# Fitting a nanobody to a LIM domain

How can one binder satisfy a surface that mixes hydrophobic side chains, acidic groups and exposed backbone? Covering nonpolar atoms is generally favorable, but polar atoms that lose their water need new partners. Here a nanobody faces that problem on a LIM zinc-binding domain-containing protein from Tylenchoidea. All structures and outcomes are computed, so treat them as plausible estimates rather than measurements.

Target sequence: MNFGCAGDPDIKNCAFCGEKVQIADKLMVDREIIHKGCFNCCYCGAKLQAGNAAMEQSFFNRYGPRWYCAGSLGNCALVPVAQKDAKLKERGLNVKKTGKAKK

Starting nanobody: QWQLVESGGGLVQAGGSLRLSCTASGFTFSDLYMGWYRQTAGNEREWVALIKSDGSTGYADSVKGRFTISRDNAKNTVYLQMNSLKPEDTAVYYCTAIEWRTKFRFDLYWGQGTPVTVSS

The predicted pose of the binder on its target:
């Protein structure tokens, strides 16, 4: 249904990078819409899959979704908060990307 | 309120053993993942061991074969058995609890740390 607003409410920006998400590239993770190509560990850079990804709640409110490896061997998700935060700063990911679809 | 209370640290000679304990309260302990981290002087904290709620375990390469993590859900306690200790194992050891909010999100809780010194 289209309400005639300046923008289709079904068009969403990636919760990770802030850019528009084409249907072909769309992935839903933890109720967030992202590009398939943006689902990478924020610490080591490895490509993630559902079931092998996690994030600490404290980052969600500050930066939006920031995912990490959650495998069986000393997961990047479990790295201390200060070290994960420092890595985000190195990568320019320590800011919230809020490029929403048009209001 | 939650608590993580560590014990068992101290001074030991190289080649010796220590067992660290951490008792958790204010959680549903059987649902927690539990872990141990350590921090040496001048360095960042490093992961040492993890035990999941299902009992599966993981270890840092530097401690594999020497350290064993275990849990006793009836006592709300996680243990780290440290054998064949080396001076390089000297650190403050921190108990951690991982409480899952969803299958993707968790809270990480830290104990105050227990110092371990391994003398040569």
């Amino acid at each position: 249904m289209n309400f005639g607003c300046a923008g289709d409410p079904d068009i969403k920006n990636c919760a990770f990078c802030g850019e528009k998400v084409q249907i072909a590239d769309k992935l839903m993770v933890d109720r967030e819409i992202i590009h398939k190509g943006c689902f990478n560990c924020c610490y080591c850079g490895a490509k993630l899959q559902a079931g092998n990804a996690a994030m600490e709640q404290s980052f969600f409110n500050r930066y939006g979704p920031r995912w990490y490896c959650a495998g069986s061997l000393g997961n990047c998700a479990l790295v201390p908060v200060a070290q994960k935060d420092a890595k985000l700063k190195e990568r320019g990911l320590n800011v919230k990307k809020t490029g929403k679809a048009k209001k | 309120q939650w608590q993580l209370v560590e014990s068992g640290g101290g001074l030991v000679q190289a080649g010796g053993s220590l067992r660290l304990s951490c008792t958790a309260s204010g959680f549903t302990f059987s649902d927690l993942y539990m872990g141990w981290y350590r921090q040496t002087a001048g360095n960042e904290r490093e992961w040492v061991a993890l035990i999941k709620s299902d009992g599966s375990t993981g270890y840092a390469d530097s401690v594999k074969g020497r350290f064993t993590i275990s849990r006793d859900n009836a006592k709300n306690t996680v243990y780290l058995q440290m054998n064949s200790l080396k001076p390089e194992d000297t650190a403050v050891y921190y108990c951690t609890a991982i409480e899952w909010r969803t299958k993707f999100r968790f809270d990480l809780y830290w104990g105050q740390g227990t110092p371990v010194t391994v003398s040569s």

Numbering is sequential along each chain and follows no antibody scheme. Substituted residues always belong to the binder, and the partners they touch belong to the target. Each candidate is built on, and compared with, the incumbent, the best design so far.

## The CDR3 loop and its flank

Problem: Phe104 lies against target Val29, Asp30 and Ala50, Asp107 grazes Gln57, and Leu108 skims Glu56, Leu78 and Val79. How would Phe104→Tyr, Asp107→Arg and Leu108→Ile change engagement with the target?

Solution: They weaken predicted engagement. No reliable pose emerges, so contacts cannot show which substitution is responsible.

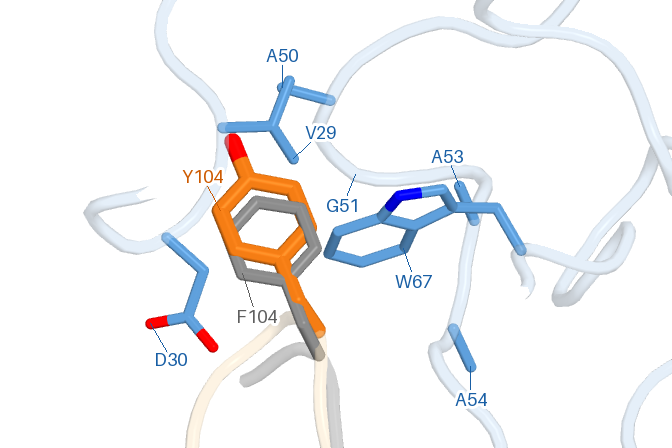
Phe104→Tyr near target Val29, Asp30 and Ala50, with the old side chain gray, the new one orange and target residues blue. Here and below, any dashes link polar atoms that lie close in one sampled model; a bond that most other predictions lack is treated as absent in the text.

Problem: In CDR2, Leu50 rests on target Leu78. Tell me if Leu50→Val compromises binding when joined by Asp107→Ser and Leu108→Val at the two lightly touching positions.

Solution: Yes, predicted binding suffers, and the placement is uncertain. All three side chains shrink, but their effects cannot be separated.

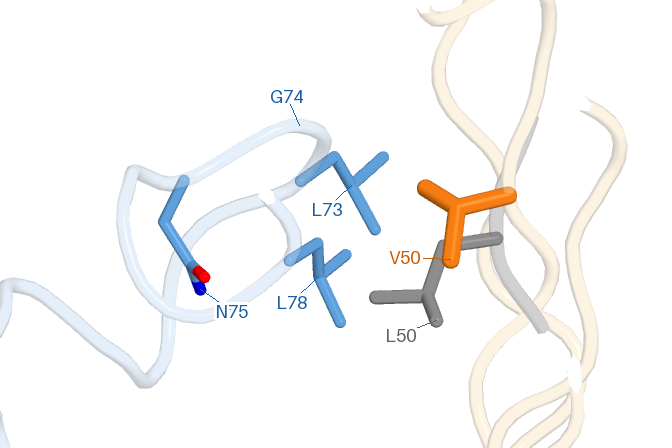
Leu50→Val beside target Leu73, Asn75 and Leu78.

Problem: Arg101 leans on target Gln57, Phe104 covers the Val29 patch, and Leu108 brushes Glu56. Would dropping a candidate with Arg101→Ile, Phe104→Tyr and Leu108→Lys mean missing a better binder?

Solution: Yes, it is predicted to bind better and becomes the incumbent. Ile101 keeps the Gln57 contact, Tyr104 additionally reaches Trp67, and Lys108 forms a salt bridge with Glu56, though close to the like charge of target Lys84. Elsewhere, the binder gains packing on Leu73 and Asp30 while losing some framework contacts. The broader loop contact may explain the gain, but no single substitution can claim it.

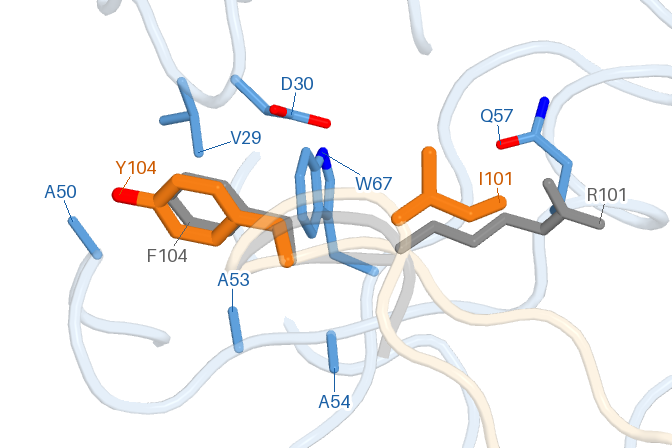
Phe104→Tyr and Arg101→Ile with target Val29, Asp30, Gln57 and Trp67.

## Along the target's Met55 segment

Problem: Binder Phe106 touches Ala54, Met55, Glu56, Ala77 and Leu78, while Ser56 just reaches Leu73 and Lys103 grazes Ala53. What is the binding outcome of Ser56→Ala, Lys103→Tyr and Phe106→Ile?

Solution: A large predicted reduction, with no dependable pose. A branched isoleucine may be a poor replacement for a flat ring with so many neighbors, although the other substitutions could contribute.

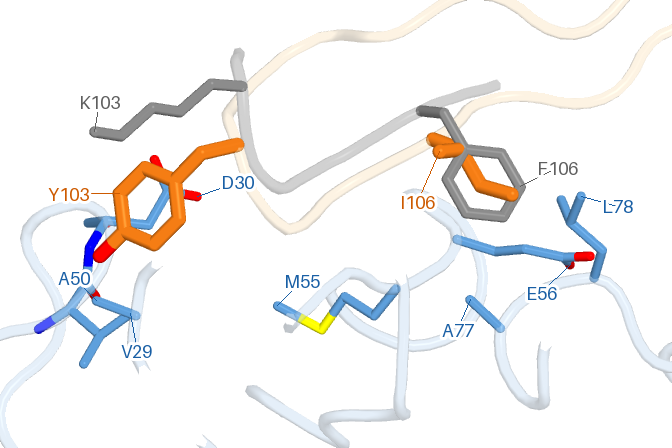
Phe106→Ile and Lys103→Tyr, laid onto the incumbent's pose, near target Asp30, Met55 and Leu78.

Problem: Ile101 contacts Gln57, and Tyr104 spans Val29, Asp30, Ala50 and Trp67. How would Ile101→Pro and Tyr104→Asn alter engagement?

Solution: Modelled engagement weakens greatly, and the complex is unresolved. Proline restricts the backbone and asparagine offers little nonpolar surface, so either could unsettle the loop.

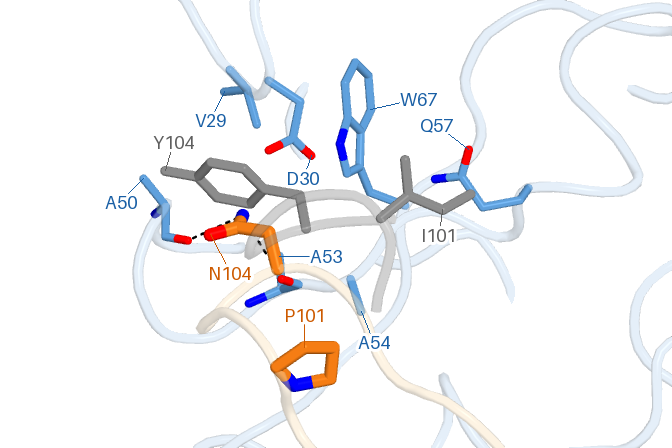
Tyr104→Asn and Ile101→Pro near target Val29, Gln57 and Trp67.

Problem: Phe106 sits against Met55 and Leu78, and Lys108 pairs with Glu56. Tell me if Phe106→Trp with Lys108→Glu compromises binding.

Solution: Yes, severely, according to the prediction, which finds no convincing arrangement. Tryptophan may be too bulky here, and the new glutamate may repel target Glu56.

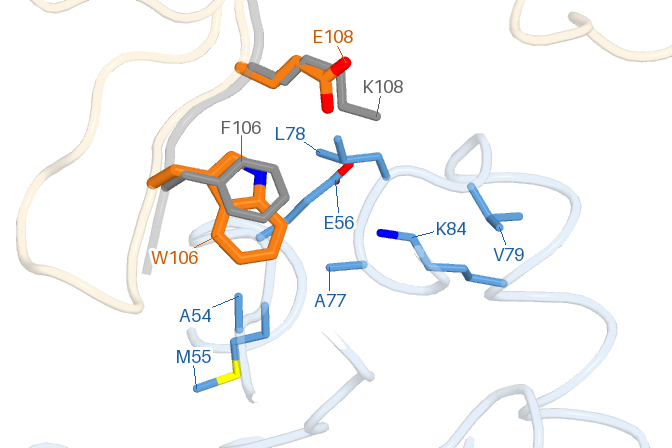
Phe106→Trp and Lys108→Glu, overlaid on the incumbent's pose, near target Met55, Glu56 and Lys84.

Problem: Gly58 lies at the edge of Leu73, while Ile98 and Phe106 both touch Leu78. Would skipping Gly58→Trp, Ile98→Trp and Phe106→Met mean missing a better binder?

Solution: No, predicted binding declines sharply. Without a trustworthy pose, crowding by the tryptophans and loss of the phenyl ring remain possible explanations.

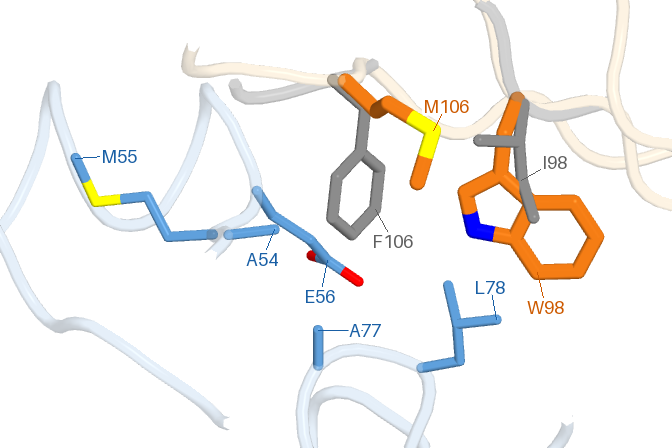
Phe106→Met and Ile98→Trp, placed in the incumbent's pose, beside target Met55, Ala77 and Leu78.

Problem: Leu50 contacts Leu73 and Leu78, Thr102 hydrogen-bonds to Asp30, and Tyr104 covers the Val29 patch. What comes of Leu50→Asn, Thr102→Arg and Tyr104→Ile?

Solution: A steep reduction in computed binding, with no settled placement. Nonpolar packing, a hydroxyl group and an aromatic ring are all disturbed at once, and any could matter.

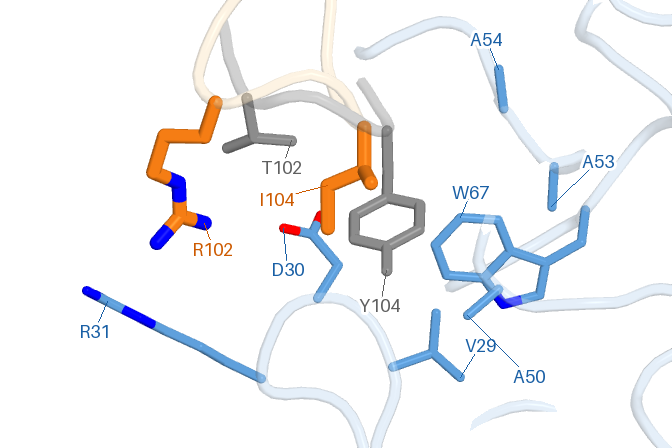
Tyr104→Ile and Thr102→Arg, laid onto the incumbent's pose, near target Val29, Asp30 and Arg31.

Problem: Trp100 rests on Ala54 and Tyr104 on the Val29 patch. Arg105 forms a salt bridge with Asp30, hydrogen-bonds to Gln57 and lies against Met55 and Phe60. How would Trp100→Tyr, Tyr104→Phe and Arg105→Gly change engagement?

Solution: They greatly weaken it in the model, leaving no clear pose. Phenylalanine already serves at 104 in the starting design, so suspicion falls more on the missing arginine side chain, without clearing Tyr100.

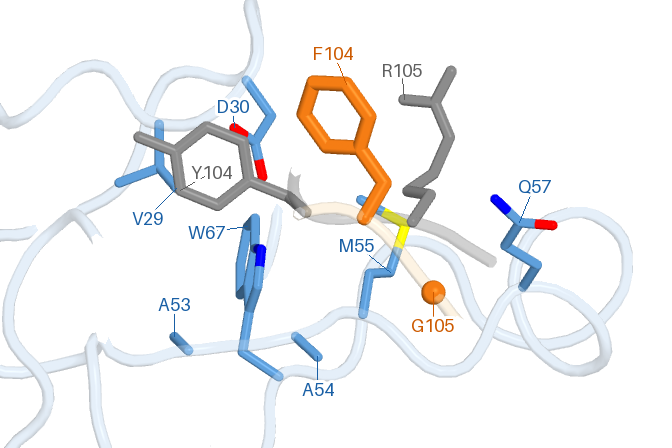
Tyr104→Phe and Arg105→Gly near target Asp30, Met55, Gln57 and Trp67.

Problem: Ile98 touches Leu78, Ile101 touches Gln57, and Tyr104 reaches from Val29 to Trp67. Tell me if Ile98→Phe, Ile101→Val and Tyr104→Asn compromise binding.

Solution: Yes, predicted binding is far poorer and the geometry uncertain. Both candidates carrying Asn104 fare badly, which suggests that the ring matters, though neither isolates it.

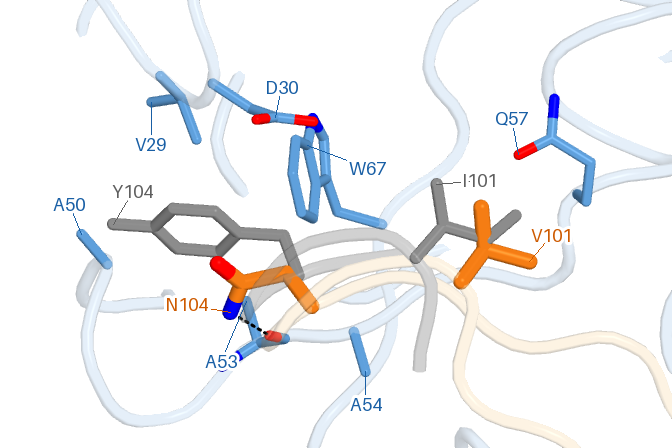
Tyr104→Asn and Ile101→Val beside target Val29, Ala50 and Gln57.

## Around the target's Glu56 and Asp30

Problem: Gly58 scarcely meets Leu73, and Lys108 pairs with Glu56 near target Lys84. Would leaving out Gly58→Leu with Lys108→Ile mean missing a better binder?

Solution: Yes, this candidate is predicted to bind far better and becomes the incumbent. Leu58 only brushes Asn75, and Ile108 only brushes Glu56. Binder Trp47 gains Leu78 and Tyr104 gains Ala53, while some contacts with target Leu73 and Gly74 disappear. These modest shifts do not readily explain so large a gain. Relief of repulsion from Lys84 may contribute, and the salt bridge appears dispensable.

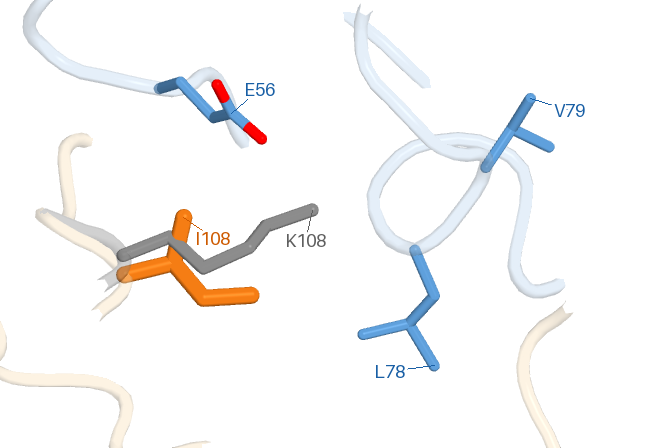
Lys108→Ile beside target Glu56, Leu78 and Val79.

Problem: Arg105 still makes polar bonds to Asp30 and Gln57 while lying along Met55 and Phe60. What is the binding outcome of Arg105→Met alone?

Solution: A predicted reduction. Methionine nestles against Met55, Gln57 and Phe60, but the salt bridge and hydrogen bond are gone. A flexible nonpolar chain apparently does only part of arginine's job.

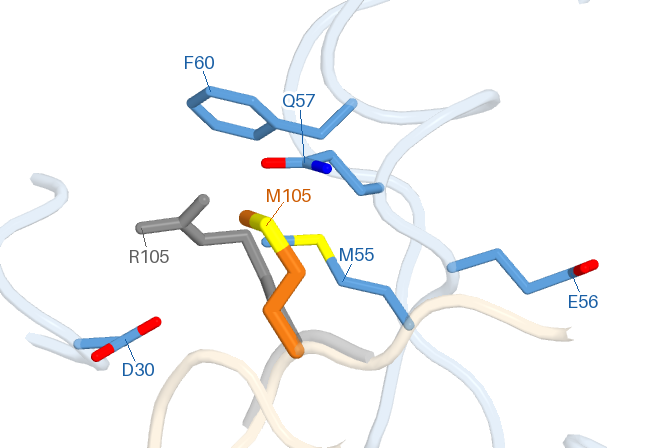
Arg105→Met among target Asp30, Met55, Gln57 and Phe60.

Problem: Leu58 skims Asn75, and Arg105 links Asp30 with Gln57. How would Leu58→Tyr and Arg105→Leu affect engagement?

Solution: Computed engagement is much weaker, and no credible complex emerges. Leucine lacks arginine's charge and reach, a likely cost, but the tyrosine may share the blame.

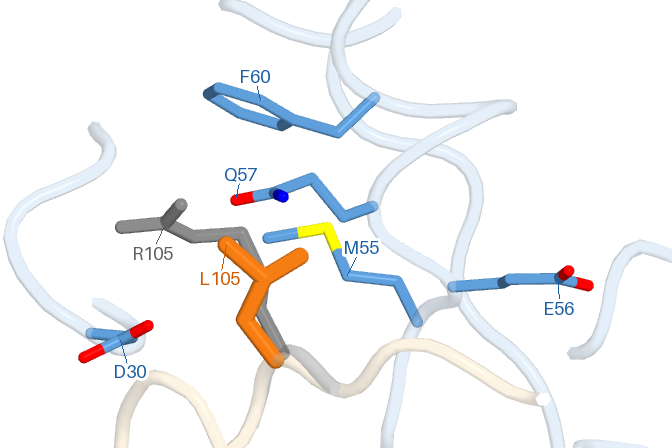
Arg105→Leu near target Asp30, Met55 and Phe60.

Problem: Thr102 and Arg105 both bond to Asp30. Tyr104 covers Val29, Asp30 and Ala53 and hydrogen-bonds to the Gly51 backbone. Tell me if Thr102→Ser, Tyr104→Ala and Arg105→Trp compromise binding.

Solution: Yes, the predicted loss is large, with no reliable structure. Serine retains a hydroxyl, so the missing ring at 104 and charge at 105 seem the likelier causes.

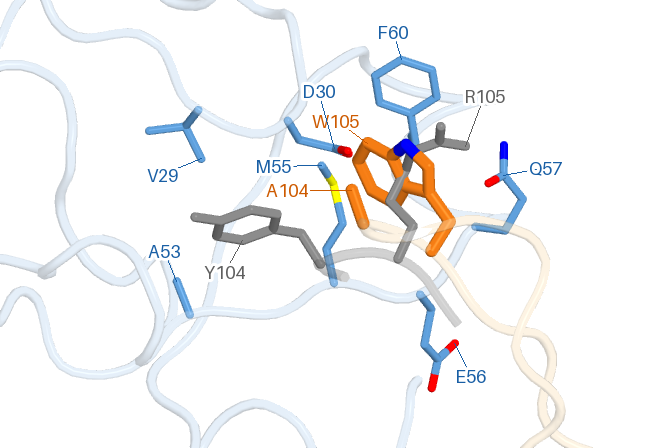
Tyr104→Ala and Arg105→Trp, overlaid on the incumbent's pose, near target Val29, Asp30 and Phe60.

## The target's Leu78 helix and its neighbors

Problem: Binder Leu50 rests against Leu78. Suppose I drop Leu50→Val, made on its own, from the panel. Would I miss a better binder?

Solution: Yes, predicted binding improves, and this candidate becomes the incumbent. Valine touches the same Leu78, so the contacts do not explain the gain, though the shorter side chain may fit more comfortably. The same substitution appears earlier in a losing candidate, a reminder that a group's result need not apply to each member or in another background.

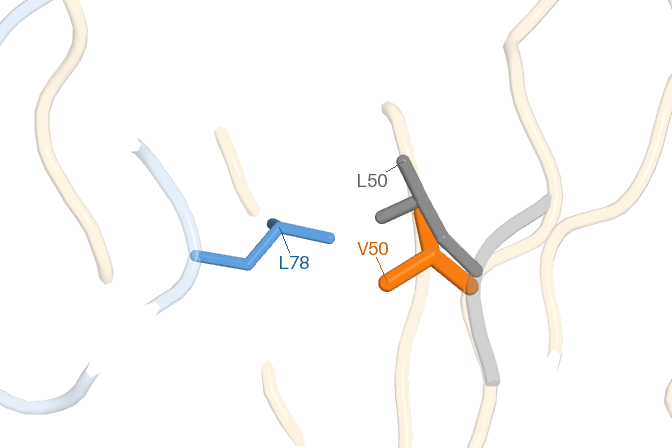
Leu50→Val against target Leu78.

Problem: Leu58 grazes Asn75 and Leu78, Ile101 presses on Gln57, and Asp107 just reaches that glutamine. What is the outcome of Leu58→Ile, Ile101→Gln and Asp107→Asn?

Solution: No meaningful shift in predicted binding, so the incumbent stays. Ile58 remains peripheral, and Gln101 eases away from Gln57 as Asn107 settles against it. The loss and gain may cancel.

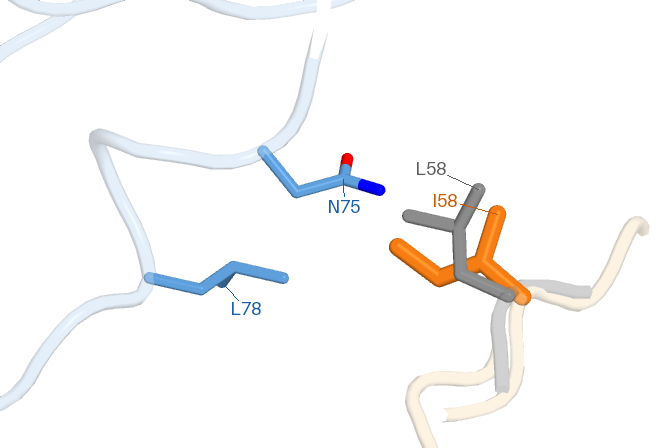
Leu58→Ile beside target Asn75 and Leu78.

Problem: Phe106 lies over Ala54, Met55 and Glu56, and its backbone hydrogen-bonds with those of Met55 and Gln57. How would Phe106→Asn change engagement?

Solution: It drastically weakens modelled engagement, leaving the pose undetermined. This time the position is isolated. Asparagine has the same backbone groups, so the ring probably supplies packing that holds the paired backbones together.

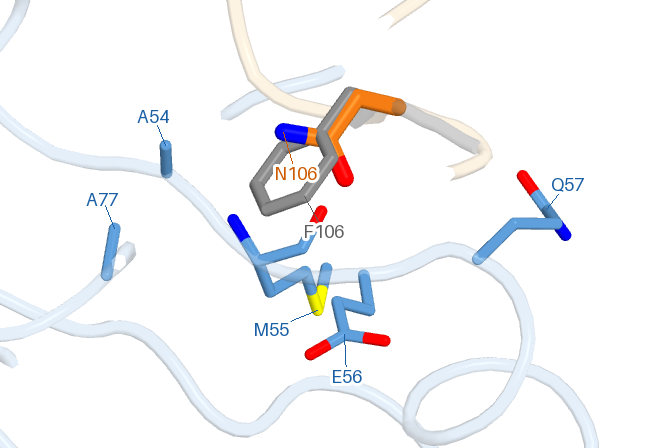
Phe106→Asn, placed in the incumbent's pose, near target Ala54, Met55 and Glu56.

Problem: Leu58 makes only glancing contact with Asn75 and Leu78. Tell me if Leu58→Ser compromises binding.

Solution: Yes, predicted binding falls, even though Ser58 gains a hydrogen bond to Asn75 and binder Ile108 packs against Glu56. The contacts alone do not account for this. An exposed hydrogen bond competes with water and may be worth less than loose nonpolar cover.

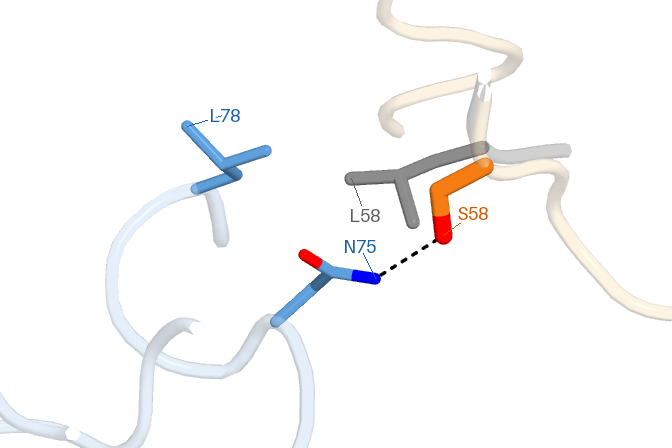
Leu58→Ser near target Asn75 and Leu78.

Problem: Arg105 pairs with Asp30, and Phe106 covers Ala54 through Glu56. Would discarding Arg105→Val with Phe106→Tyr mean missing a better binder?

Solution: No, binding is expected to decline steeply, and no firm pose is found. Valine cannot form the salt bridge, and tyrosine's hydroxyl may be awkward to accommodate, but their shares are unknown.

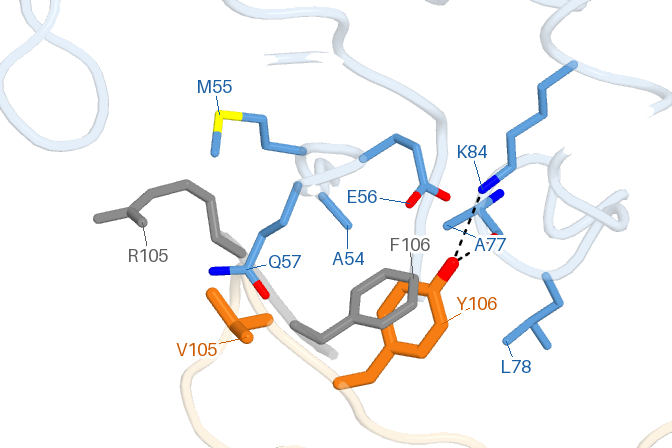
Phe106→Tyr and Arg105→Val near target Met55, Glu56, Gln57 and Leu78.

## What this target wants

The best design overall carries Leu50→Val, Gly58→Leu, Arg101→Ile, Phe104→Tyr and Leu108→Ile. It is predicted to bind far better than the start, with a confidently modelled interface.

Final sequence: QWQLVESGGGLVQAGGSLRLSCTASGFTFSDLYMGWYRQTAGNEREWVAVIKSDGSTLYADSVKGRFTISRDNAKNTVYLQMNSLKPEDTAVYYCTAIEWITKYRFDIYWGQGTPVTVSS

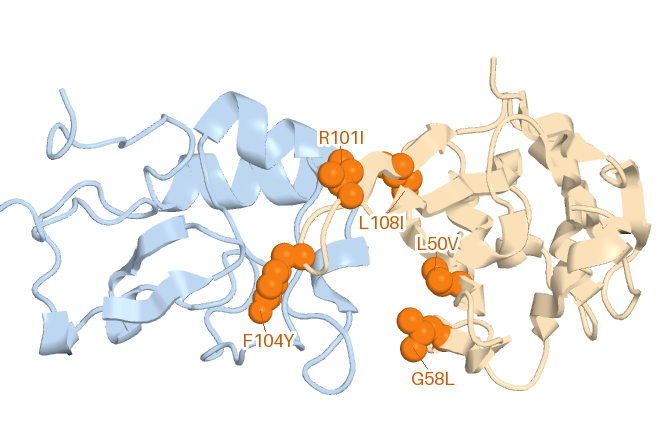
The whole final complex, with the target pale blue, the binder pale orange and side chains that differ from the start as orange spheres.

The predictions favor an interface centered on binder positions 104 to 106, whose backbone pairs with target Met55 and Gln57. Position 104 suits an aromatic ring over Val29 and Asp30, with tyrosine also bonding to the Gly51 backbone. Position 105 suits arginine, which combines a charge for Asp30 with a long chain for Met55 and Phe60. Position 106 suits phenylalanine, and every candidate replacing it fares far worse, although only asparagine is tested alone.

Around that center, binder Thr102 bonds to Asp30, Trp100 covers Ala54, and the framework meets target Asn75, Leu78, Pro80 and Gln83. The predictions prefer valine to leucine at binder position 50, and leucine to serine at 58. They also favor Leu58 and Ile108 as a pair over glycine and lysine, while positions 101 and 107 tolerate some change.

They argue against removing the rings at 104 and 106, giving up the arginine at 105, or assuming that an added polar contact at the rim must strengthen binding.